# Single changes to a nanobody against a bS18 acetyltransferase

The target was [ribosomal protein bS18]-alanine N-acetyltransferase from Cellvibrionales.

Target sequence: MQLMHLHAVTSIERLVSPGPWNLRQFRDSLKDHNGNVLLVGEYVRGFAIYTVGIEHADLLNIGLEPSFQGQGFGRLLLKSMIWQMPAEIKKIMLEVRVTNWRAIRFYKTMGFKKIDLRKDYYSNSKEQTSESALVMLRLLP

Starting nanobody (VHH), numbered sequentially along the chain: QLQLVESGGGLVQAGGSMRLSCAASRNIATSVSGWHRQAPGKQRELVAKIESGSTYYADSVKGRFTISRDNTKNTVYLQMNSLKVEDTAVYYCAAALGWEFNIYWGQGTQVTVSS

In silico complex, binder last:
């Protein structure tokens, strides 16, 4: 992911995320995180943001343009991300809103399993309330 | 776009050696490059990959195969020593451009190890 992709990535994020990252968060990720884009033709159609630790990776954000969902591109993104990680990485972890059952279903089809619940992880700014996060884990061979 | 062209495959006797080359149309020095193979009736499997500062090898080839990269030629190599009949496969080069998910593949080169 490069500076020239940020507007496209931000636009996809707004369409698909219940708590979208803003342009500044994506810009900060250019320096702080690993970020990749999916090109179909010359256009950005998806992205993922992740970090690589010593023995595990954290998937921080993933988005796919709605017209490209349900066609196997999500599987492609994750397989490519895994292939590009150091081989010593054996685990991928993520957090997801407990109400985001579509994303949870997708992660389950990708081999992620529920391992924990983090109460009050996500903020709902308008209501001054919070939402629990589901922690999911995938083991890599 | 990235184009990859494999070369160096062919017929070799068991116990022999062979070097595969993969020429890239663009600079791949800061990205992940690798070799995969597909034997008849088998799924494609990762053989080796190289990134900035590290290498990976499948257990079946450790100690026999060496992946390397010449950044001045945009070329990835697979040195295969102590070849076995089980190493018979089509070998595919793979690489990414380092900022995109698209993985680019070569057309493949046949390696046949005879007993």
């Amino acid at each position: 992911m490069q500076l020239m992709h940020l507007h496209a990535v931000t636009s996809i994020e707004r369409l698909v995320s219940p708590g979208p990252w803003n342009l500044r968060q994506f810009r900060d990720s250019l320096k702080d995180h690993n970020g990749n884009v999916l090109l179909v033709g010359e256009y950005v159609r998806g992205f993922a943001i992740y970090t690589v630790g010593i023995e595990h990776a954290d998937l921080l954000n993933i988005g796919l343009e709605p017209s490209f969902q349900g066609q196997g591109f999500g599987r492609l993104l994750l397989k490519s991300m895994i292939w590009q990680m150091p081989a010593e990485i054996k685990k991928i972890m993520l957090e997801v809103r407990v109400t985001n059952w579509r994303a949870i279903r997708f992660y389950k089809t990708m081999g992620f399993k529920k391992i924990d619940l983090r109460k009050d992880y996500y903020s709902n700014s308008k209501e001054q309330t919070s939402e629990s996060a589901l922690v999911m884990l995938r083991l890599l061979p | 776009q990235l184009q990859l062209v494999e070369s160096g495959g062919g017929l070799v006797q068991a116990g022999g050696s062979m070097r595969l080359s993969c020429a890239a149309s663009r600079n791949i020095a800061t990205s992940v490059s690798g070799w995969h193979r597909q034997a008849p009736g088998k799924q494609r499997e990762l053989v080796a990959k190289i990134e900035s500062g590290s290498t990976y090898y499948a257990d079946s080839v450790k100690g026999r195969f060496t992946i390397s990269r010449d950044n001045t030629k945009n070329t990835v190599y697979l040195q295969m020593n102590s070849l076995k009949v089980e190493d018979t496969a089509v070998y595919y080069c793979a690489a990414a451009l380092g900022w995109e998910f698209n993985i680019y593949w070569g057309q493949g080169t046949q390696v046949t190890v005879s007993s």

All structures and effects on binding described here came from computational prediction, not from laboratory measurement.

## CDR2 and CDR3 at the target's loop, N-terminus and helix

In the Y56I variant, the predicted interaction with the target was weakened relative to the starting design. Binder Y56, in CDR2, had rested against A87 in a loop of the target. With isoleucine there, the nanobody could not be placed on the target with confidence, so no new contacts could be assigned. A flat aromatic ring may suit this spot better than a shorter, branched side chain. The starting design remained the running best.

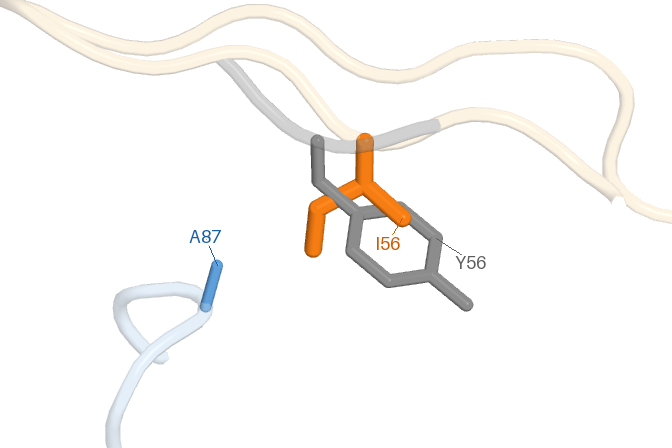
Y56I is shown beside target A87, with the old side chain in gray, the new one in orange and the target in blue. These views use one predicted model apiece and draw its polar contacts as dashes; the text follows the consensus of the predictions, so the two can differ.

W99G made predicted binding much stronger. The tryptophan, in CDR3, had lain against target Q2, H5, V37 and L39, while its backbone hydrogen-bonded to the backbones of target M1 and V37. Glycine gave up the side-chain packing but kept the hydrogen bonds. Elsewhere, binder S31 gained a hydrogen bond to target Q84, binder E100 settled against target L39, and binder F101 exchanged target F47 for Y50.

The useful part of position 99 thus appeared to be its backbone. Glycine, which has no side chain and can adopt unusual backbone angles, may have let CDR3 sit more comfortably along the target strand containing V37. W99G was carried forward.

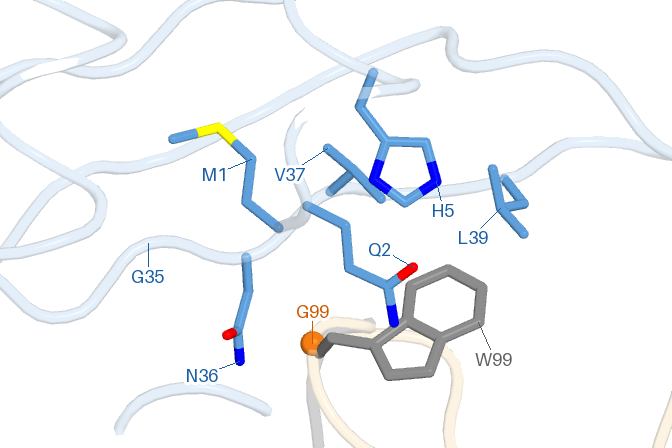
W99G is shown with target M1, Q2, H5, V37 and L39.

With E51V, predicted binding went up. The CDR2 glutamate had only grazed target Q84 and P86, whereas valine packed against Q84, M85 and P86, where the target's helix runs into a loop. Binder A96 also came into contact with target Q84, and the hydrogen bond from binder S31 to that residue was lost. A compact, uncharged side chain probably fitted here more easily than a carboxylate, which is costly to draw out of water without a partner. E51V joined W99G in the running best.

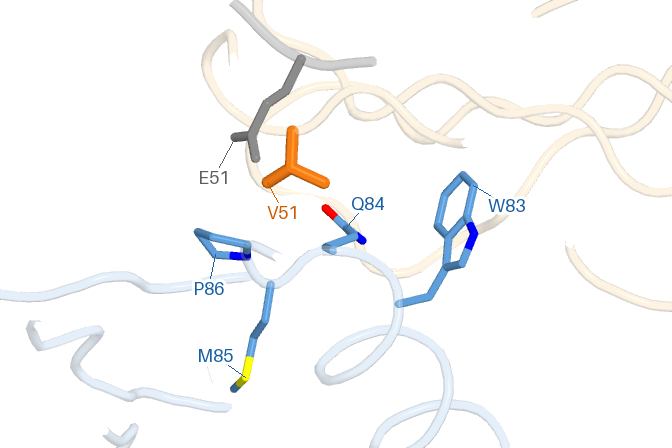
E51V is shown with target W83, Q84, M85 and P86.

A96N merited attention because it greatly impaired modelled binding. In the running best, this CDR3 alanine lay against target Q84. Asparagine instead hydrogen-bonded to Q84 and packed against target W83, so the contacts alone did not account for the loss. One possibility is that the larger, polar amide was hard to accommodate so close to the helix, and that its hydrogen bond did not repay the cost of shedding water. Alanine was retained.

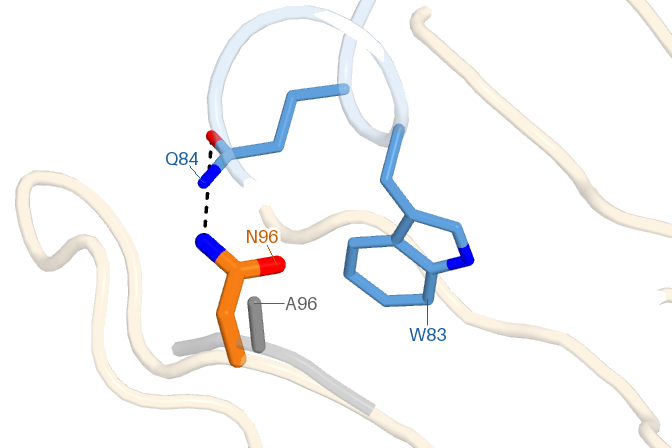
A96N is shown with target W83 and Q84.

## CDR3 along the target's strand and helix

In the G99S variant, the computed interaction was weakened. Serine lost the backbone hydrogen bonds that glycine had made with target M1 and V37, and it only brushed those residues and target Q2, H5 and N36. The backbones of binder G98 and E100 formed hydrogen bonds to target N36, while target Q84 lost both its hydrogen bond with the E100 backbone and its packing with binder V51. Even a small side chain seemed enough to shift how CDR3 lay on the target, and the change was dropped.

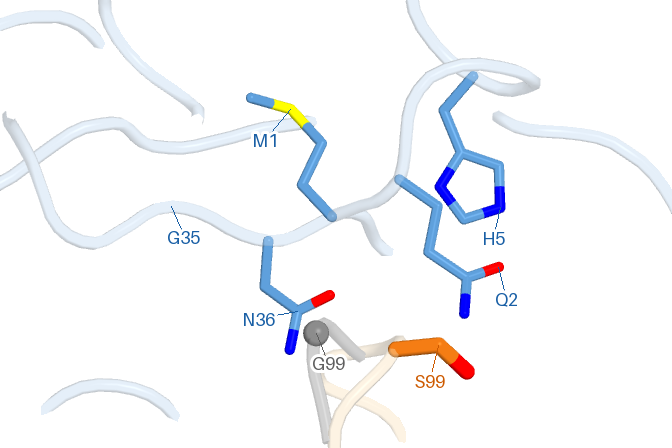
G99S is shown with target M1, Q2, H5, G35 and N36.

G99Y made predicted binding weaker. Tyrosine kept the backbone hydrogen bond to target V37 and added packing against target M1, Q2 and H5, but the backbone bond to M1 disappeared. The extra contact at the target's N-terminus apparently did not make up for that bond or for the conformational freedom of glycine, which stayed in the running best.

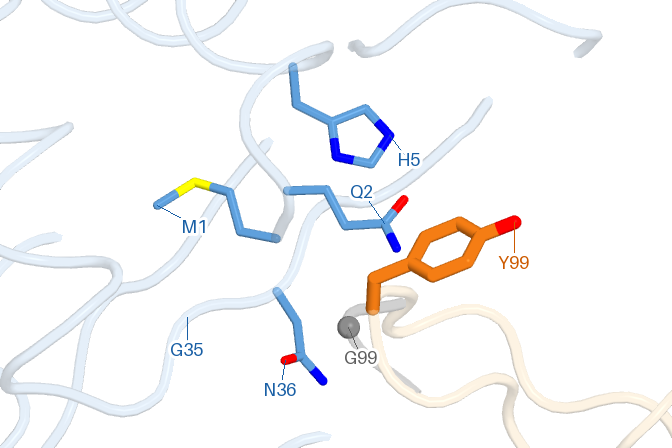
G99Y is shown beside target M1, Q2, H5, G35 and N36.

With I103V, predicted binding stayed about where it was. Binder I103, in CDR3, touched S80 and W83 on the target helix. Valine, shorter by one carbon, kept W83 but no longer reached S80. This suggested that the S80 contact was dispensable at this position, provided a similarly branched hydrophobic residue still met the tryptophan. The change offered no clear gain and was not adopted.

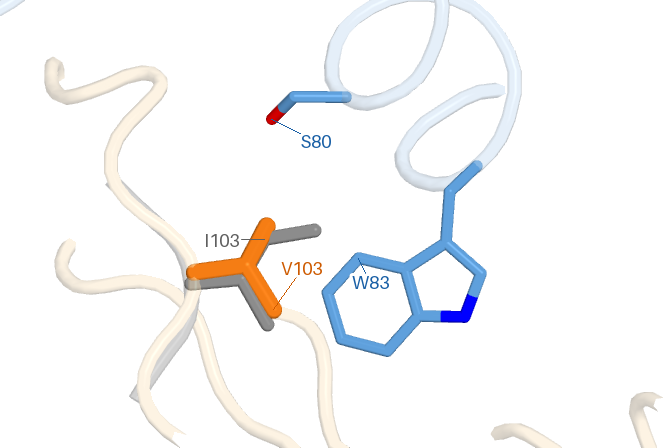
I103V is shown with target S80 and W83.

## CDR2 and CDR1 around target W83

K49Y was notable because it severely impaired predicted binding. The CDR2 lysine had hydrogen-bonded to the backbone of target W83 and M85, and the tyrosine variant yielded no reliable model of the complex. Carbonyl groups at the C-terminal end of a helix lack their usual helical partners and make good acceptors for a flexible, positively charged side chain. A rigid, neutral tyrosine probably could not serve in the same way, although the uncertain structure left this unconfirmed. Lysine was kept.

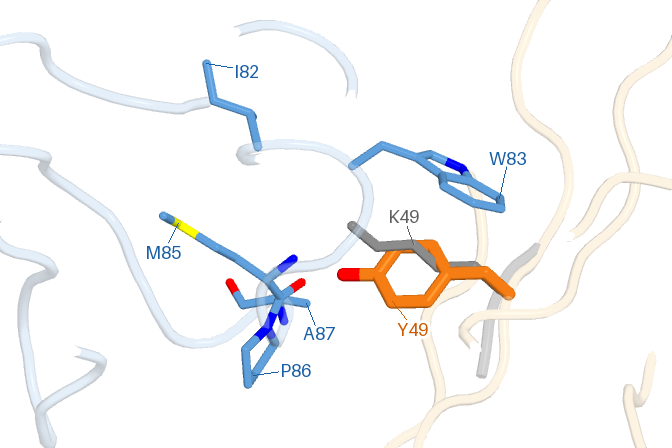
K49Y is overlaid on the running best's pose, with target I82, W83, M85, P86 and A87.

In the V32F variant, the modelled interaction was greatly weakened. Like the valine it replaced in CDR1, phenylalanine lay against target W83 and Q84. The differences appeared in CDR2, where binder S54 gained contact with target P86 and a hydrogen bond to the backbone of target A87, while binder Y56 lost its contact with A87. The bulky ring may have pushed the nanobody into a less favorable seating on the helix. The design was set aside.

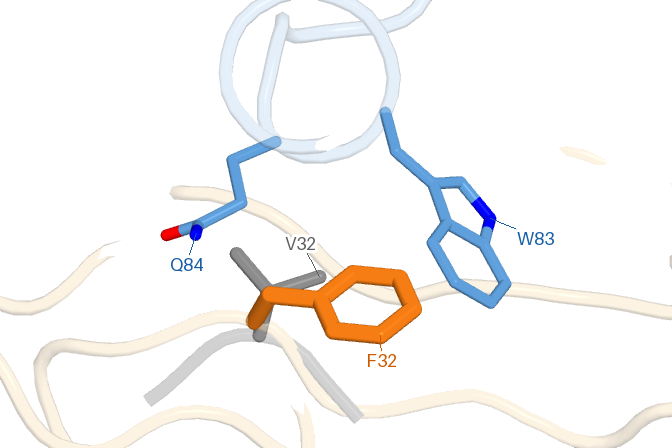
V32F is shown with target W83 and Q84.

V32T made predicted binding stronger. Threonine packed against the same target residues as valine, W83 and Q84, and the only other difference was that binder A96 lost its contact with target Q84. These contacts did not explain the gain. Threonine has nearly the shape of valine, with a hydroxyl in place of one methyl, so it may have preserved the fit while better suiting the polar glutamine nearby. V32T was carried forward with W99G and E51V.

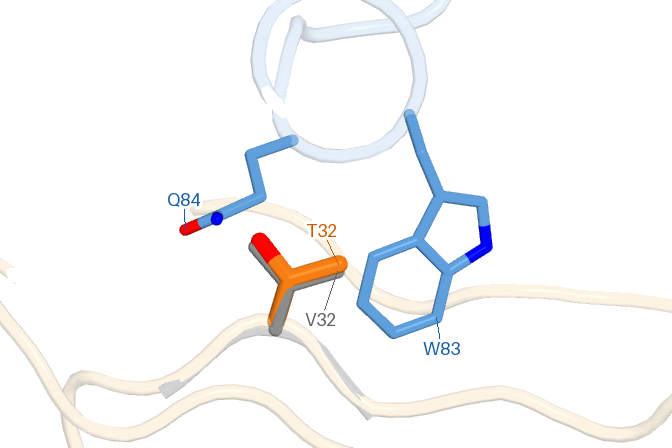
V32T is shown beside target W83 and Q84.

## CDR3 at target L39 and the N-terminus

With N102R, computed binding went down. Binder N102, in CDR3, had both packed against target L39 and hydrogen-bonded to its backbone, whereas arginine made no consistent contact with the target. Neighboring binder F101 lost target Y50 and M81 and picked up F47, and binder A96 regained target Q84. The short amide of asparagine appeared well matched to the distance to the strand backbone, which the much longer arginine may have overshot. The running best was unchanged.

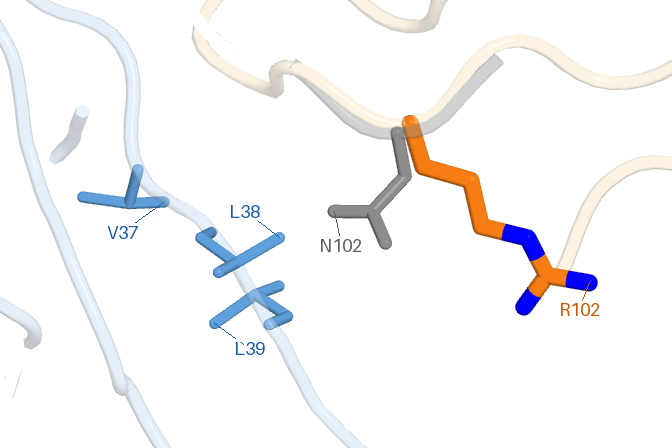
N102R is shown with target V37, L38 and L39.

N102L was of interest because it impaired predicted binding. Leucine held neither the hydrogen bond nor the packing with target L39, and it found no other lasting contact. Binder F101 again traded target Y50 for F47, and binder A96 again touched target Q84. Leucine is close to asparagine in size, but its side chain cannot form hydrogen bonds. Together, the two substitutions suggested that this position needed a polar group at the right reach, and asparagine was retained.

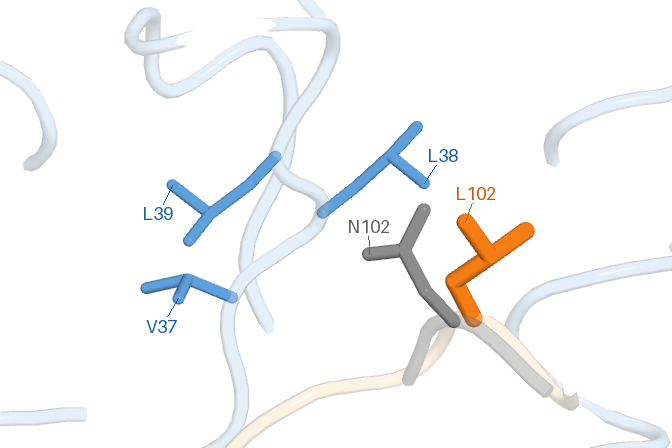
N102L is shown beside target V37, L38 and L39.

In the G99L variant, the predicted interaction was sharply weakened. Leucine leaned on target M1 and Q2 and kept the backbone hydrogen bond to target V37, but lost the one to M1. Binder A96 regained contact with target Q84.

Tryptophan, serine, tyrosine and leucine had each compared poorly with glycine, and the penalty did not simply follow size. Loss of the M1 bond could not be the whole explanation either, because tryptophan had kept it. The most consistent reading was that the loop favored a conformation or close approach that glycine allowed best, and G99 stayed.

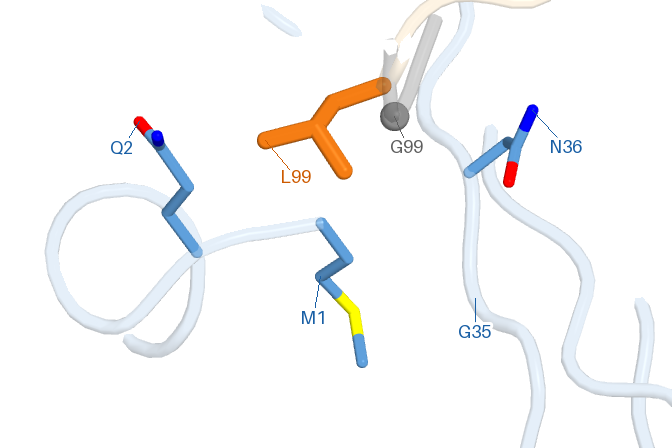
G99L is shown with target M1, Q2, G35 and N36.

## The target's helix and adjoining loop

Y56F made essentially no difference to modelled binding. Phenylalanine rested against target A87 just as the CDR2 tyrosine had. Taken with Y56I, which was tested in the starting design, this suggested that the aromatic ring mattered and the hydroxyl contributed little. The running best kept tyrosine.

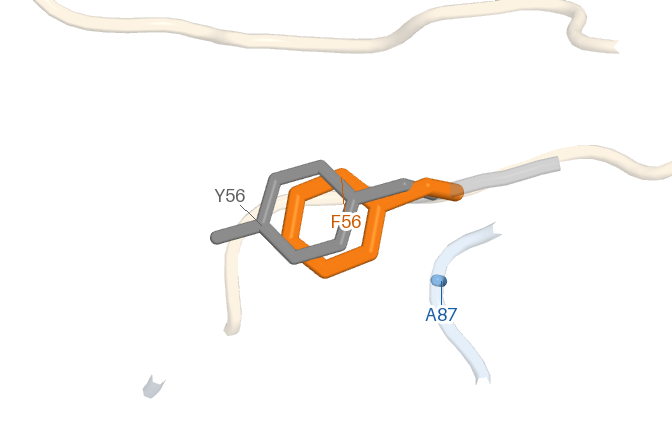
Y56F is shown with target A87.

With S33E, predicted binding held roughly steady. Serine and glutamate at this CDR1 position each made only glancing contact with target W83. Target Q84 gained a hydrogen bond from binder S31 and packing from binder A96, without any clear benefit. Position 33 seemed to engage the target too lightly for the added length and charge to matter, and the change was not carried forward.

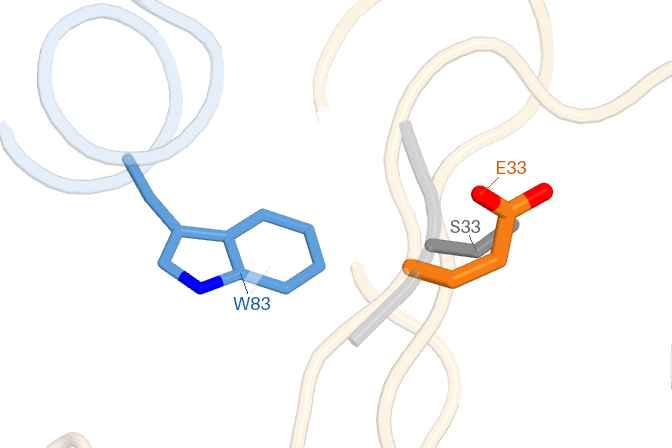
S33E is shown with target W83.

V51T was informative because it left computed binding about the same. Threonine only skimmed target Q84, M85 and P86, against which the CDR2 valine had packed. However, binder T32 gained a hydrogen bond to the backbone of target Q84, and binder S54 gained one to the backbone of target A87. These bonds may have offset the looser packing. Alternatively, the earlier benefit of E51V may have come mostly from replacing a long, charged residue with a small, neutral one. Valine was kept.

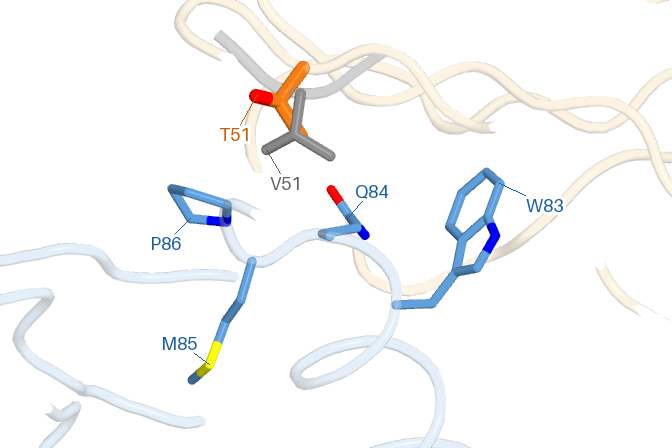
V51T is shown with target W83, Q84, M85 and P86.

In the I103L variant, the predicted interaction with the target was weakened. Leucine contacted target S80 and W83 as isoleucine had, and binder A96 gained contact with target Q84, so no lost contact accounted for the result. Isoleucine and the tolerated valine both branch at the beta carbon, whereas leucine branches one carbon farther out. Beta branching may therefore have supported the local shape of CDR3 or its fit against the helix. Isoleucine was retained.

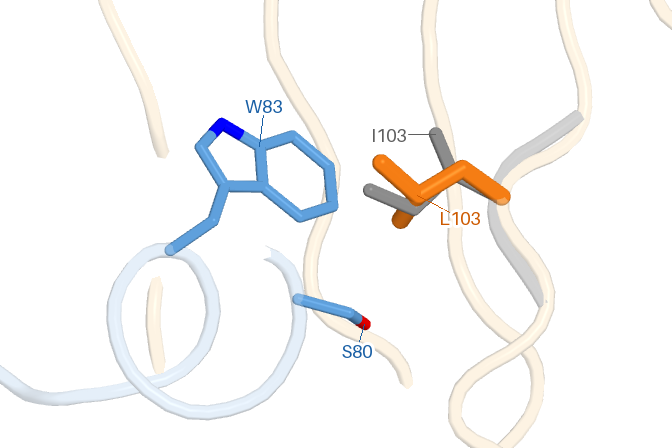
I103L is shown beside target S80 and W83.

## The interface as a whole

The best design overall combined V32T, E51V and W99G. It was predicted to bind far better than the starting nanobody, and its interface was modelled with confidence.

Its sequence was: QLQLVESGGGLVQAGGSMRLSCAASRNIATSTSGWHRQAPGKQRELVAKIVSGSTYYADSVKGRFTISRDNTKNTVYLQMNSLKVEDTAVYYCAAALGGEFNIYWGQGTQVTVSS

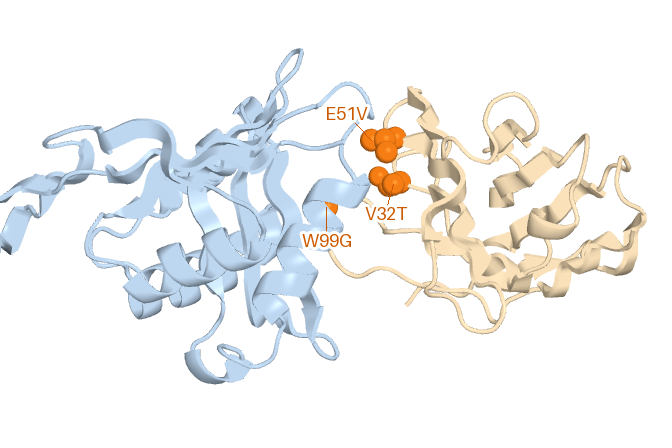
The whole final complex is shown with the target in pale blue, the binder in pale orange and the changes V32T, E51V and W99G as orange spheres.

The predictions favored a binder whose CDR3 hydrogen-bonded to the target's backbone, through binder G99 to target M1 and V37, binder F101 to target V37, and binder N102 to target L39. Glycine was preferred at 99 and a short polar amide at 102. The ring of F101 packed broadly against the target's strands and helix, and the backbones of binder E100 and F101 bonded to target Q84 and S80, respectively, although neither position was varied.

Around target W83 and Q84, the preferred binder residues were threonine at 32, a small alanine at 96 and a beta-branched isoleucine or valine at 103. Binder H36 and A94, both untested, also lay against that tryptophan. At the end of the helix and in the adjoining loop, the models favored lysine at binder position 49 to meet the target's backbone, a small neutral valine or threonine at 51, and an aromatic ring at 56.

The largest predicted penalties came with tryptophan or leucine at binder position 99, phenylalanine at 32, asparagine at 96 and tyrosine at 49. The predictions also argued against serine or tyrosine at 99, glutamate at 51, isoleucine at 56, arginine or leucine at 102, and leucine at 103. Overall, they favored a compact fit with intact hydrogen bonds to the target's backbone over added side-chain bulk.